# Nanobody variants against a bacterial four helix bundle protein

Target, a four helix bundle protein from bacteria: MIAPTTHRDLLAWAEAMTLVEVVYRDTAGFPKEETYGLVSQIRRAAVSVPSNIAEGAARNSSREWVQFLGITCGSLAELDTQLELAIRLGFLKADAPAVNQMHRVGRLVRLLRKSLKIRSDEKK

Starting nanobody, numbered sequentially rather than by an antibody scheme: QLQLVESGGGLVQAGGSLRLSCTASGSADFMGWFRQGPGKEREFVAYIELSDGSTYYADSVKGRFTISRDNAKNTLYLQMNSLKSEDTAVYYCAAIRYSDGGYLVWGKGTRVTVSS

Folding the sequences together gives this model.
Amino acid sequence: MIAPTTHRDLLAWAEAMTLVEVVYRDTAGFPKEETYGLVSQIRRAAVSVPSNIAEGAARNSSREWVQFLGITCGSLAELDTQLELAIRLGFLKADAPAVNQMHRVGRLVRLLRKSLKIRSDEKK
Amino acid sequence: QLQLVESGGGLVQAGGSLRLSCTASGSADFMGWFRQGPGKEREFVAYIELSDGSTYYADSVKGRFTISRDNAKNTLYLQMNSLKSEDTAVYYCAAIRYSDGGYLVWGKGTRVTVSS
């Protein structure tokens, strides 16, 4: 019996894992006062992105998959807000790798969610 | 079931060029190239979103590699210029249909060896 397809076969998950790596790198130089403040919040939001993608992929239905992609979009919006705060506070440059990677992941997740939602609606 | 066939790999001197091709058996929403170097994990190289033609490149290949597609032939191309030894890898074509869950379908790969 062949093992089922896993989240590791998803580009969105792979790009989201890269997002986490880049976020950890880009926040490493933040002021030490922010270790348990903004750094912690940013890293938590970043980690939830691939986590929700993986959880959605483990579900058995397209409807649940779309729901977890929606939760993923929420985590990306939170991260977007927190990276914007970091930029305004001078901790991060507007063209930082984490910002660019976040936008790439966001586009993939939105396109995937849209395509799966359209397919789910057509089956109704 | 979508099938992908790559071609165009080979041995090339550093600073040289190669063009890879990938022919798909049907339509896809996304097509791209990944590579796996010796002892390394498979890594992203470039992709094209077929709905609007947007392209994306790994930082390591920006300015040197160009992805393009012939829609009439369902064929994806990767033009690789200014090749370096670190570009040595098996190059895999990949494709996604988003309505099928966004899982990558892989070709068998084509080997590129860059010698100094």

Every structure and outcome here is a computed prediction, not a laboratory measurement.

## 1. I96V + G101E

For I96V + G101E, predicted affinity is flagged as down. Both edits lie in the binder's CDR3 loop, where one shortens a branched side chain and the other replaces a flexible glycine with an acid. Neither the start nor this variant is placed reliably on the target, so contacts cannot explain the loss. The start remains the working design.

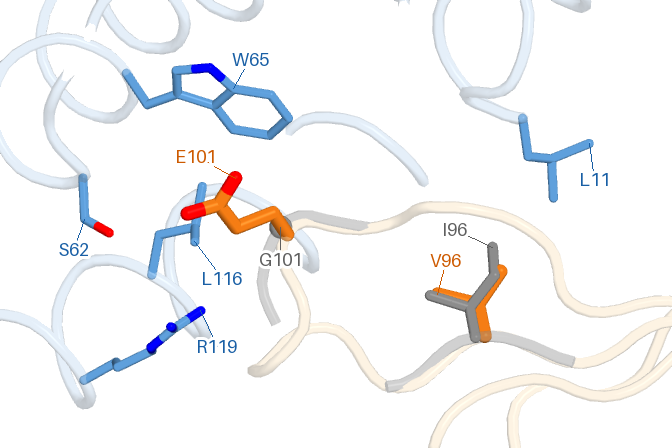
I96V + G101E near target Leu11, Trp65 and Arg119, with old side chains in gray, new ones in orange and target residues in blue. Only one of the repeated predictions is pictured each time, with dashes for its possible hydrogen bonds; the text follows the consensus of the predictions, so the two can differ.

## 2. L104K

L104K is predicted to weaken binding. A hydrophobic residue late in CDR3 becomes a positively charged one. The position may prefer a nonpolar side chain, though there is no dependable model of the complex to confirm this. The binder keeps Leu104.

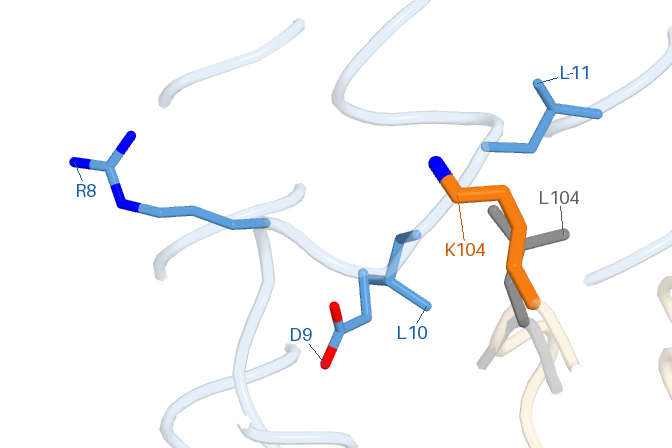
L104K beside target Arg8, Asp9, Leu10 and Leu11.

## 3. Y47Q

The computed binding change for Y47Q is a decrease. At the start of the binder's CDR2, glutamine can still form hydrogen bonds but lacks the flat ring of Tyr47. Docking is uncertain before and after, so a role for the ring is only a guess. The edit is dropped.

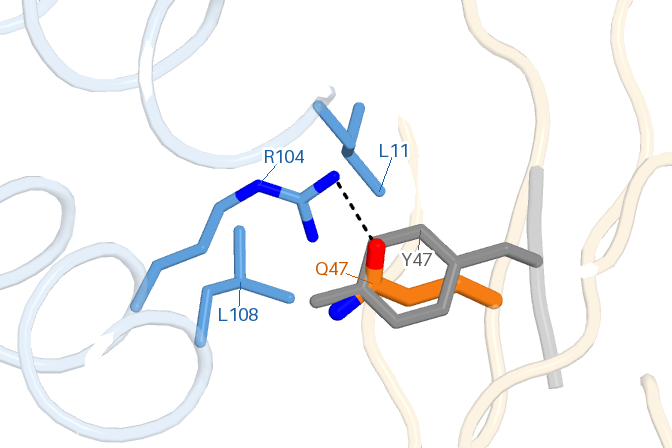
Y47Q with target Leu11, Arg104 and Leu108.

## 4. D100T + G102R

The binder is changed by D100T + G102R, and modelled binding is impaired. CDR3 loses a negative charge and gains a long, positive side chain in place of a glycine. Without a trustworthy pose, the effects of charge and bulk cannot be told apart. Neither edit is kept.

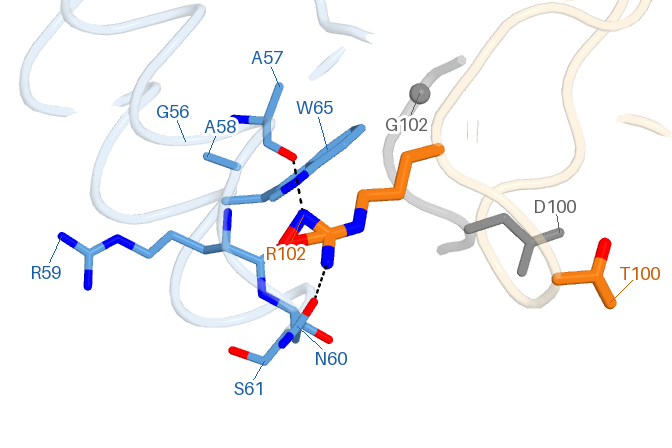
D100T + G102R near target Ala57, Arg59 and Trp65, with the old binder laid onto the new pose.

## 5. Y47H + Y98R

With Y47H + Y98R, predicted affinity goes down. Two binder tyrosines are replaced, one by a smaller ring and the other, in CDR3, by a flexible cation. Lost aromatic surface is a possible cause, but the binding mode is still unresolved. The working design is unchanged.

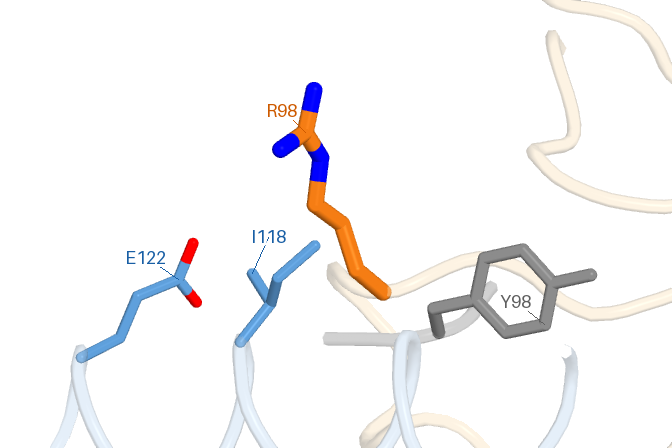
Y98R near target Ile118 and Glu122, with the old binder superimposed on the new pose.

## 6. I96L

I96L improves predicted binding. The nanobody now settles into a defined position, with its Leu96 resting against target Leu11. Leucine and isoleucine are equal in size and similarly hydrophobic, so the gain probably comes from shape: moving the branch away from the backbone may let CDR3 fit around Leu11. This variant becomes the working design.

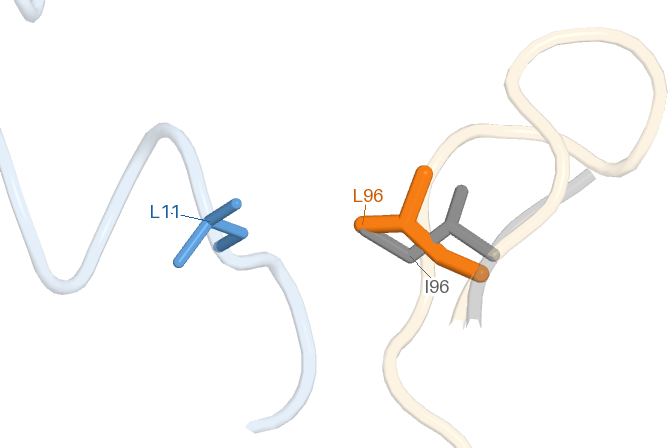
I96L next to target Leu11.

## 7. Y103I + L104T

For Y103I + L104T, the expected change in binding is a decrease. In the working design, binder Tyr103 lies against target Thr5, Asp9, Leu10 and Trp65. Binder Leu104 touches target Leu11 and forms a backbone-to-backbone hydrogen bond with target Asp9.

The variant has no reliable placement. Two smaller, beta-branched residues may cover this patch poorly, although their effects are not separated. Both edits are discarded.

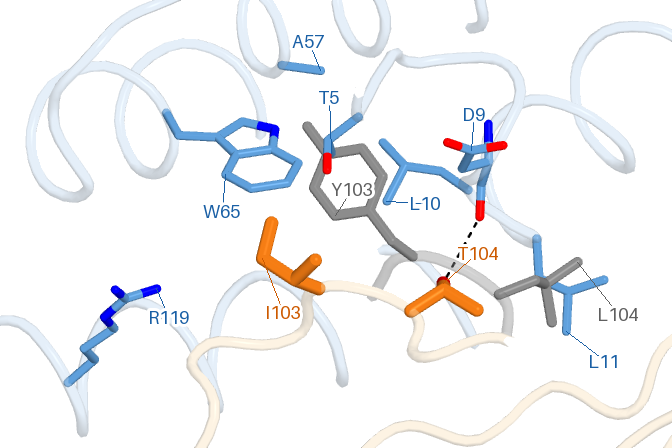
Y103I + L104T among target Thr5, Asp9, Leu10, Leu11 and Trp65.

## 8. G102M

The binder is changed by G102M. What follows for predicted binding is severe impairment. Binder Gly102 only grazes target Asp9, Leu10, Leu11 and Leu112, and with methionine there the defined pose is lost. Light contact need not mean an empty pocket: the backbone may pass too close to the target for a side chain, or need a bend that favors glycine. Gly102 stays.

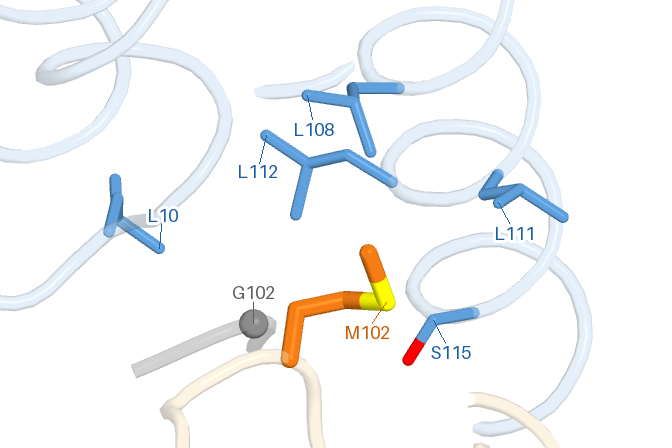
G102M with target Leu10, Leu108, Leu111 and Leu112.

## 9. A28V + L104W

For A28V + L104W, predicted affinity is flagged as sharply up. Binder position 28, in CDR1, makes no lasting target contact as either alanine or valine. Binder Trp104 retains the leucine's backbone hydrogen bond to target Asp9 and its packing against target Leu11.

The new contacts appear elsewhere. Binder Tyr47 now meets target Leu11 and hydrogen bonds to target Glu15, while binder Gly102 gains a backbone-to-backbone hydrogen bond with Leu11. The broad indole ring may seat the whole binding face better, but an indirect contribution from Val28 cannot be excluded. Both edits enter the working design.

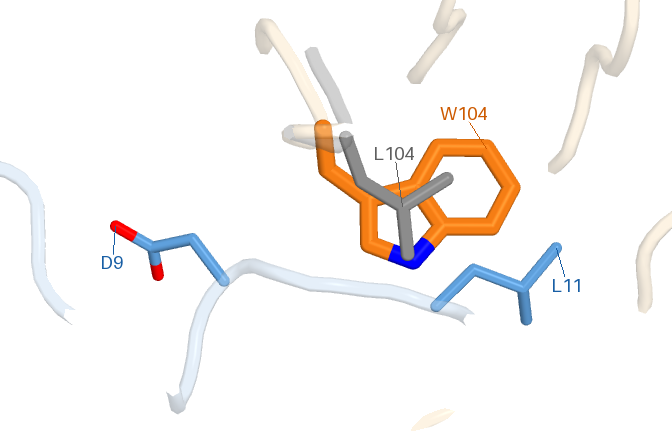
L104W beside target Asp9 and Leu11.

## 10. Y103R + W104A

Y103R + W104A greatly weakens modelled binding. The binder gives up the ring that spans target Thr5, Asp9, Leu10 and Trp65, along with the ring on target Leu11, and no longer docks convincingly. Alanine could in principle still make the backbone bond to Asp9, which suggests that this pairing needs support from side-chain packing. The working design keeps both aromatics.

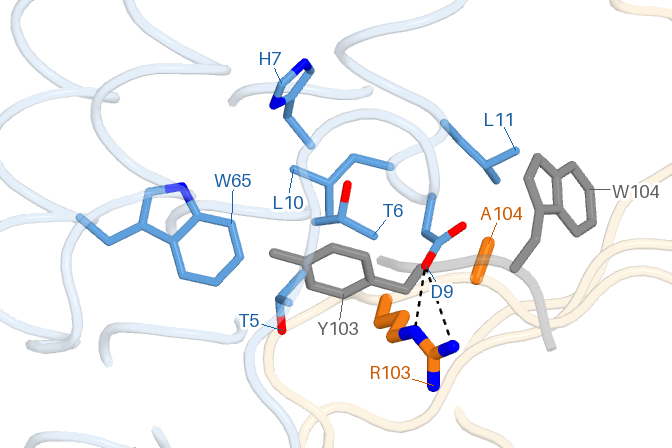
Y103R + W104A with target Thr5, Asp9, Leu10, Leu11 and Trp65.

## 11. Y47H + D100Y

The computed binding change for Y47H + D100Y is a large decrease. Binder Tyr47 packs against target Leu11 and Arg104 and hydrogen bonds to Glu15 and Arg104, whereas histidine holds only the bond to Arg104. Binder Tyr100 leans on target Arg119, which the aspartate hardly reaches. That added contact seems too little to offset the losses at position 47, though either edit could be harmful. Neither is carried forward.

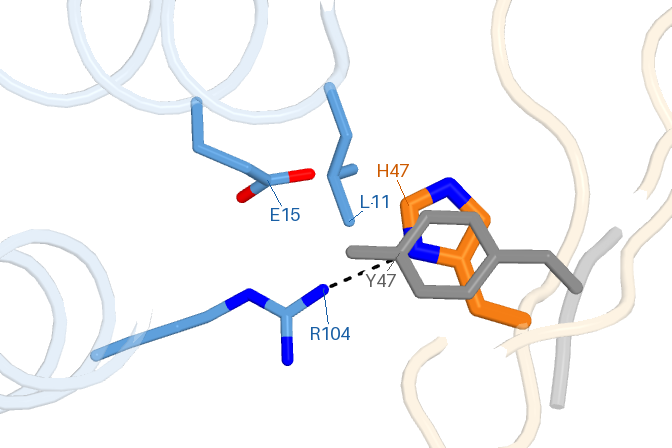
Y47H with target Leu11, Glu15 and Arg104.

## 12. S51R + G102Q

The binder receives S51R + G102Q, and predicted binding is heavily impaired. Beforehand, Ser51 in CDR2 just brushes target Arg107, and binder Gly102 bonds to the backbone of target Leu11. Afterwards the placement is uncertain. Glutamine may disrupt the backbone pairing, in line with G102M, and the new arginine may also repel Arg107. The pair is rejected.

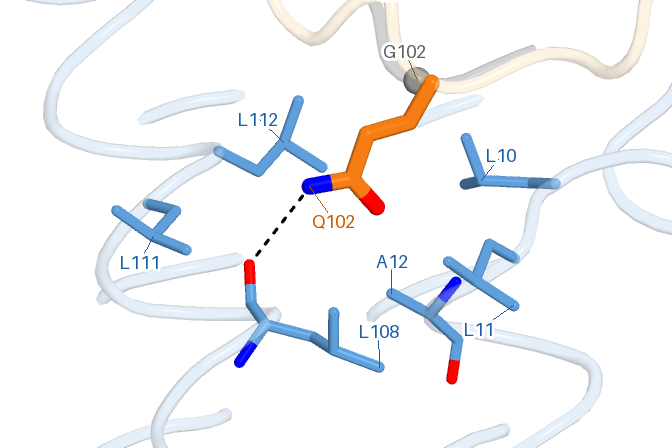
G102Q among target Leu10, Leu11, Leu108 and Leu112.

## 13. G102L

With G102L, predicted affinity goes steeply down. The complex becomes ill-defined, leaving no dependable sign of the hydrogen bond between binder position 102 and target Leu11. Leucine should suit the nearby target leucines chemically, yet it fares as methionine does, so the limit is probably space or backbone geometry. The working design retains glycine.

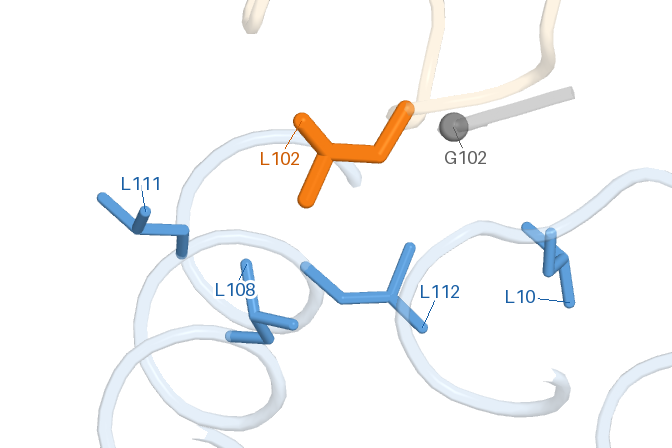
G102L near target Leu10, Leu108, Leu111 and Leu112.

## 14. L96I + Y103I

L96I + Y103I is expected to weaken binding substantially. Binder Leu96 contacts target Leu11 and binder Tyr103 covers the patch around target Leu10 and Trp65, but the version with two isoleucines finds no convincing pose. One edit undoes the gain of variant 6, and the other removes a broad ring, so both plausibly contribute. Neither is adopted.

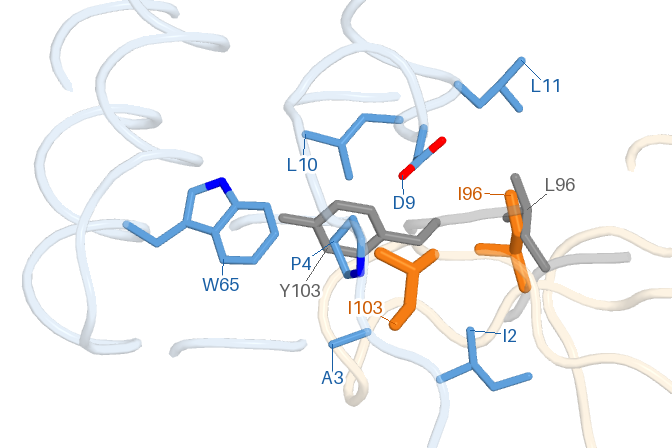
L96I + Y103I with target Asp9, Leu10, Leu11 and Trp65.

## 15. D52N + L96M

For D52N + L96M, the predicted change in binding is an increase. In CDR2, Asp52 has no consistent target contact, while Asn52 lightly touches target Arg107. Binder Met96 sits against target Leu11 as leucine does, and its unbranched chain may adapt more closely.

The contacts change too little to explain the gain or assign it to one edit, and removing an acid near an arginine is not an obvious benefit. Both edits join the working design.

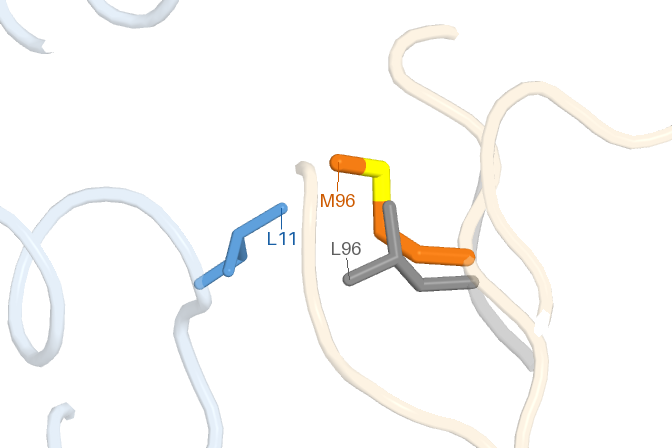
L96M next to target Leu11.

## 16. Y47S + Y98S

The binder is changed by Y47S + Y98S. The result for computed binding is major impairment. Binder Ser47 preserves the hydrogen bonds to target Glu15 and Arg104 but loses the ring's packing against Leu11 and Glu15. Binder Tyr98 lies across target Leu108, Leu111 and Leu112; serine lets go of Leu108 and adds a hydrogen bond to target Ser115.

Elsewhere, binder Asp29 meets target Leu111, binder Ser54 bonds to target Arg104, and binder Tyr56 reaches target Thr18. These additions apparently cannot replace the surface buried by the rings. Both tyrosines stay.

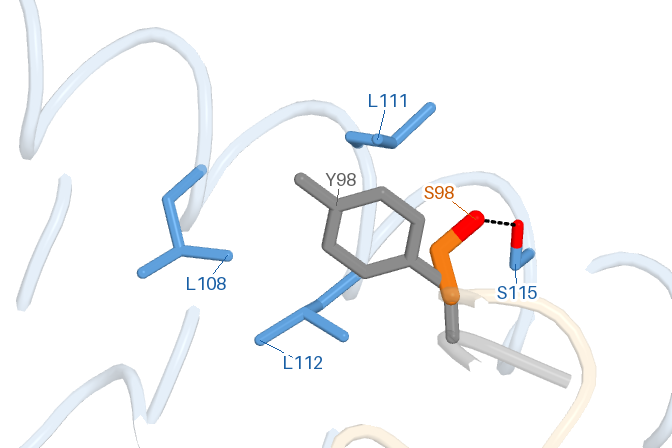
Y98S with target Leu108, Leu111, Leu112 and Ser115.

## 17. N52Q

For N52Q, predicted affinity is flagged as roughly flat. With one more methylene, binder Gln52 packs against target Arg107, which asparagine only skims. The closer contact brings no clear benefit, perhaps because it lies at the rim of the interface. The working design keeps Asn52.

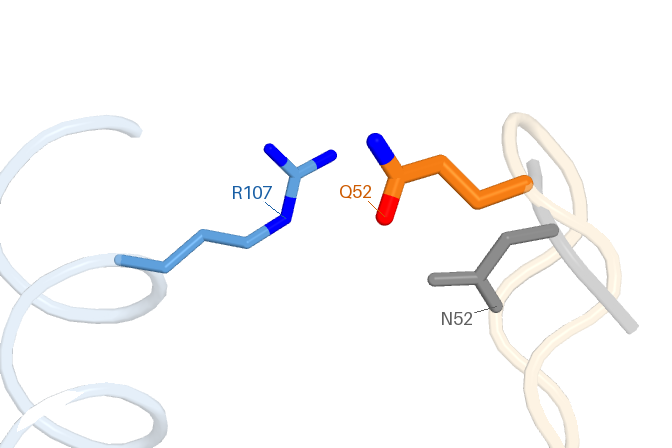
N52Q beside target Arg107.

## What this target wants from a binder

The best design overall is variant 15, which carries A28V + D52N + I96M + L104W relative to the start. It is predicted to bind far better than the start, with moderate confidence in the modelled interface.

Its sequence: QLQLVESGGGLVQAGGSLRLSCTASGSVDFMGWFRQGPGKEREFVAYIELSNGSTYYADSVKGRFTISRDNAKNTLYLQMNSLKSEDTAVYYCAAMRYSDGGYWVWGKGTRVTVSS

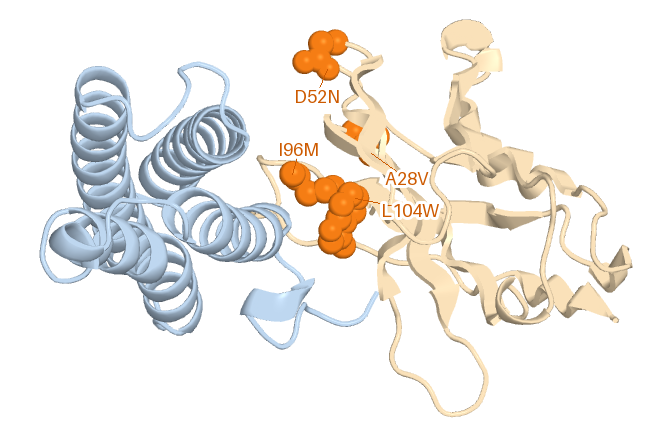
The whole final complex, with the target in pale blue, the binder in pale orange and side chains that differ from the start as orange spheres.

The predictions favor a binder that surrounds target Leu11 with hydrophobic side chains, here Phe30, Tyr47, Met96 and Trp104. At binder position 96 they prefer leucine or methionine to a beta-branched residue. Position 104 appears to suit a large nonpolar side chain, with tryptophan in the leading designs.

They also favor backbone pairing, from binder Gly102 to target Leu11 and from binder Trp104 to target Asp9. Aromatics flank this pairing: binder Tyr103 covers target Asp9, Leu10 and Trp65, and binder Tyr98 covers the target's helical Leu108, Leu111 and Leu112.

Polar contacts complete the modelled site. Binder Tyr47 hydrogen bonds to target Glu15 and Arg104, and binder Tyr56 also engages Arg104. Binder Glu49 forms a salt bridge with target Arg107, and binder Ser99 makes a backbone hydrogen bond to target Ser115. Positions 49, 56 and 99 are not tested by any edit.

The clearest thing to avoid, by these predictions, is a bulky side chain at binder position 102. Every variant that replaces binder Tyr47, Tyr98 or Tyr103 also fares worse, although the last two are changed only alongside other edits. Extra contacts at the edge of the site are not expected to make up for lost packing at its center.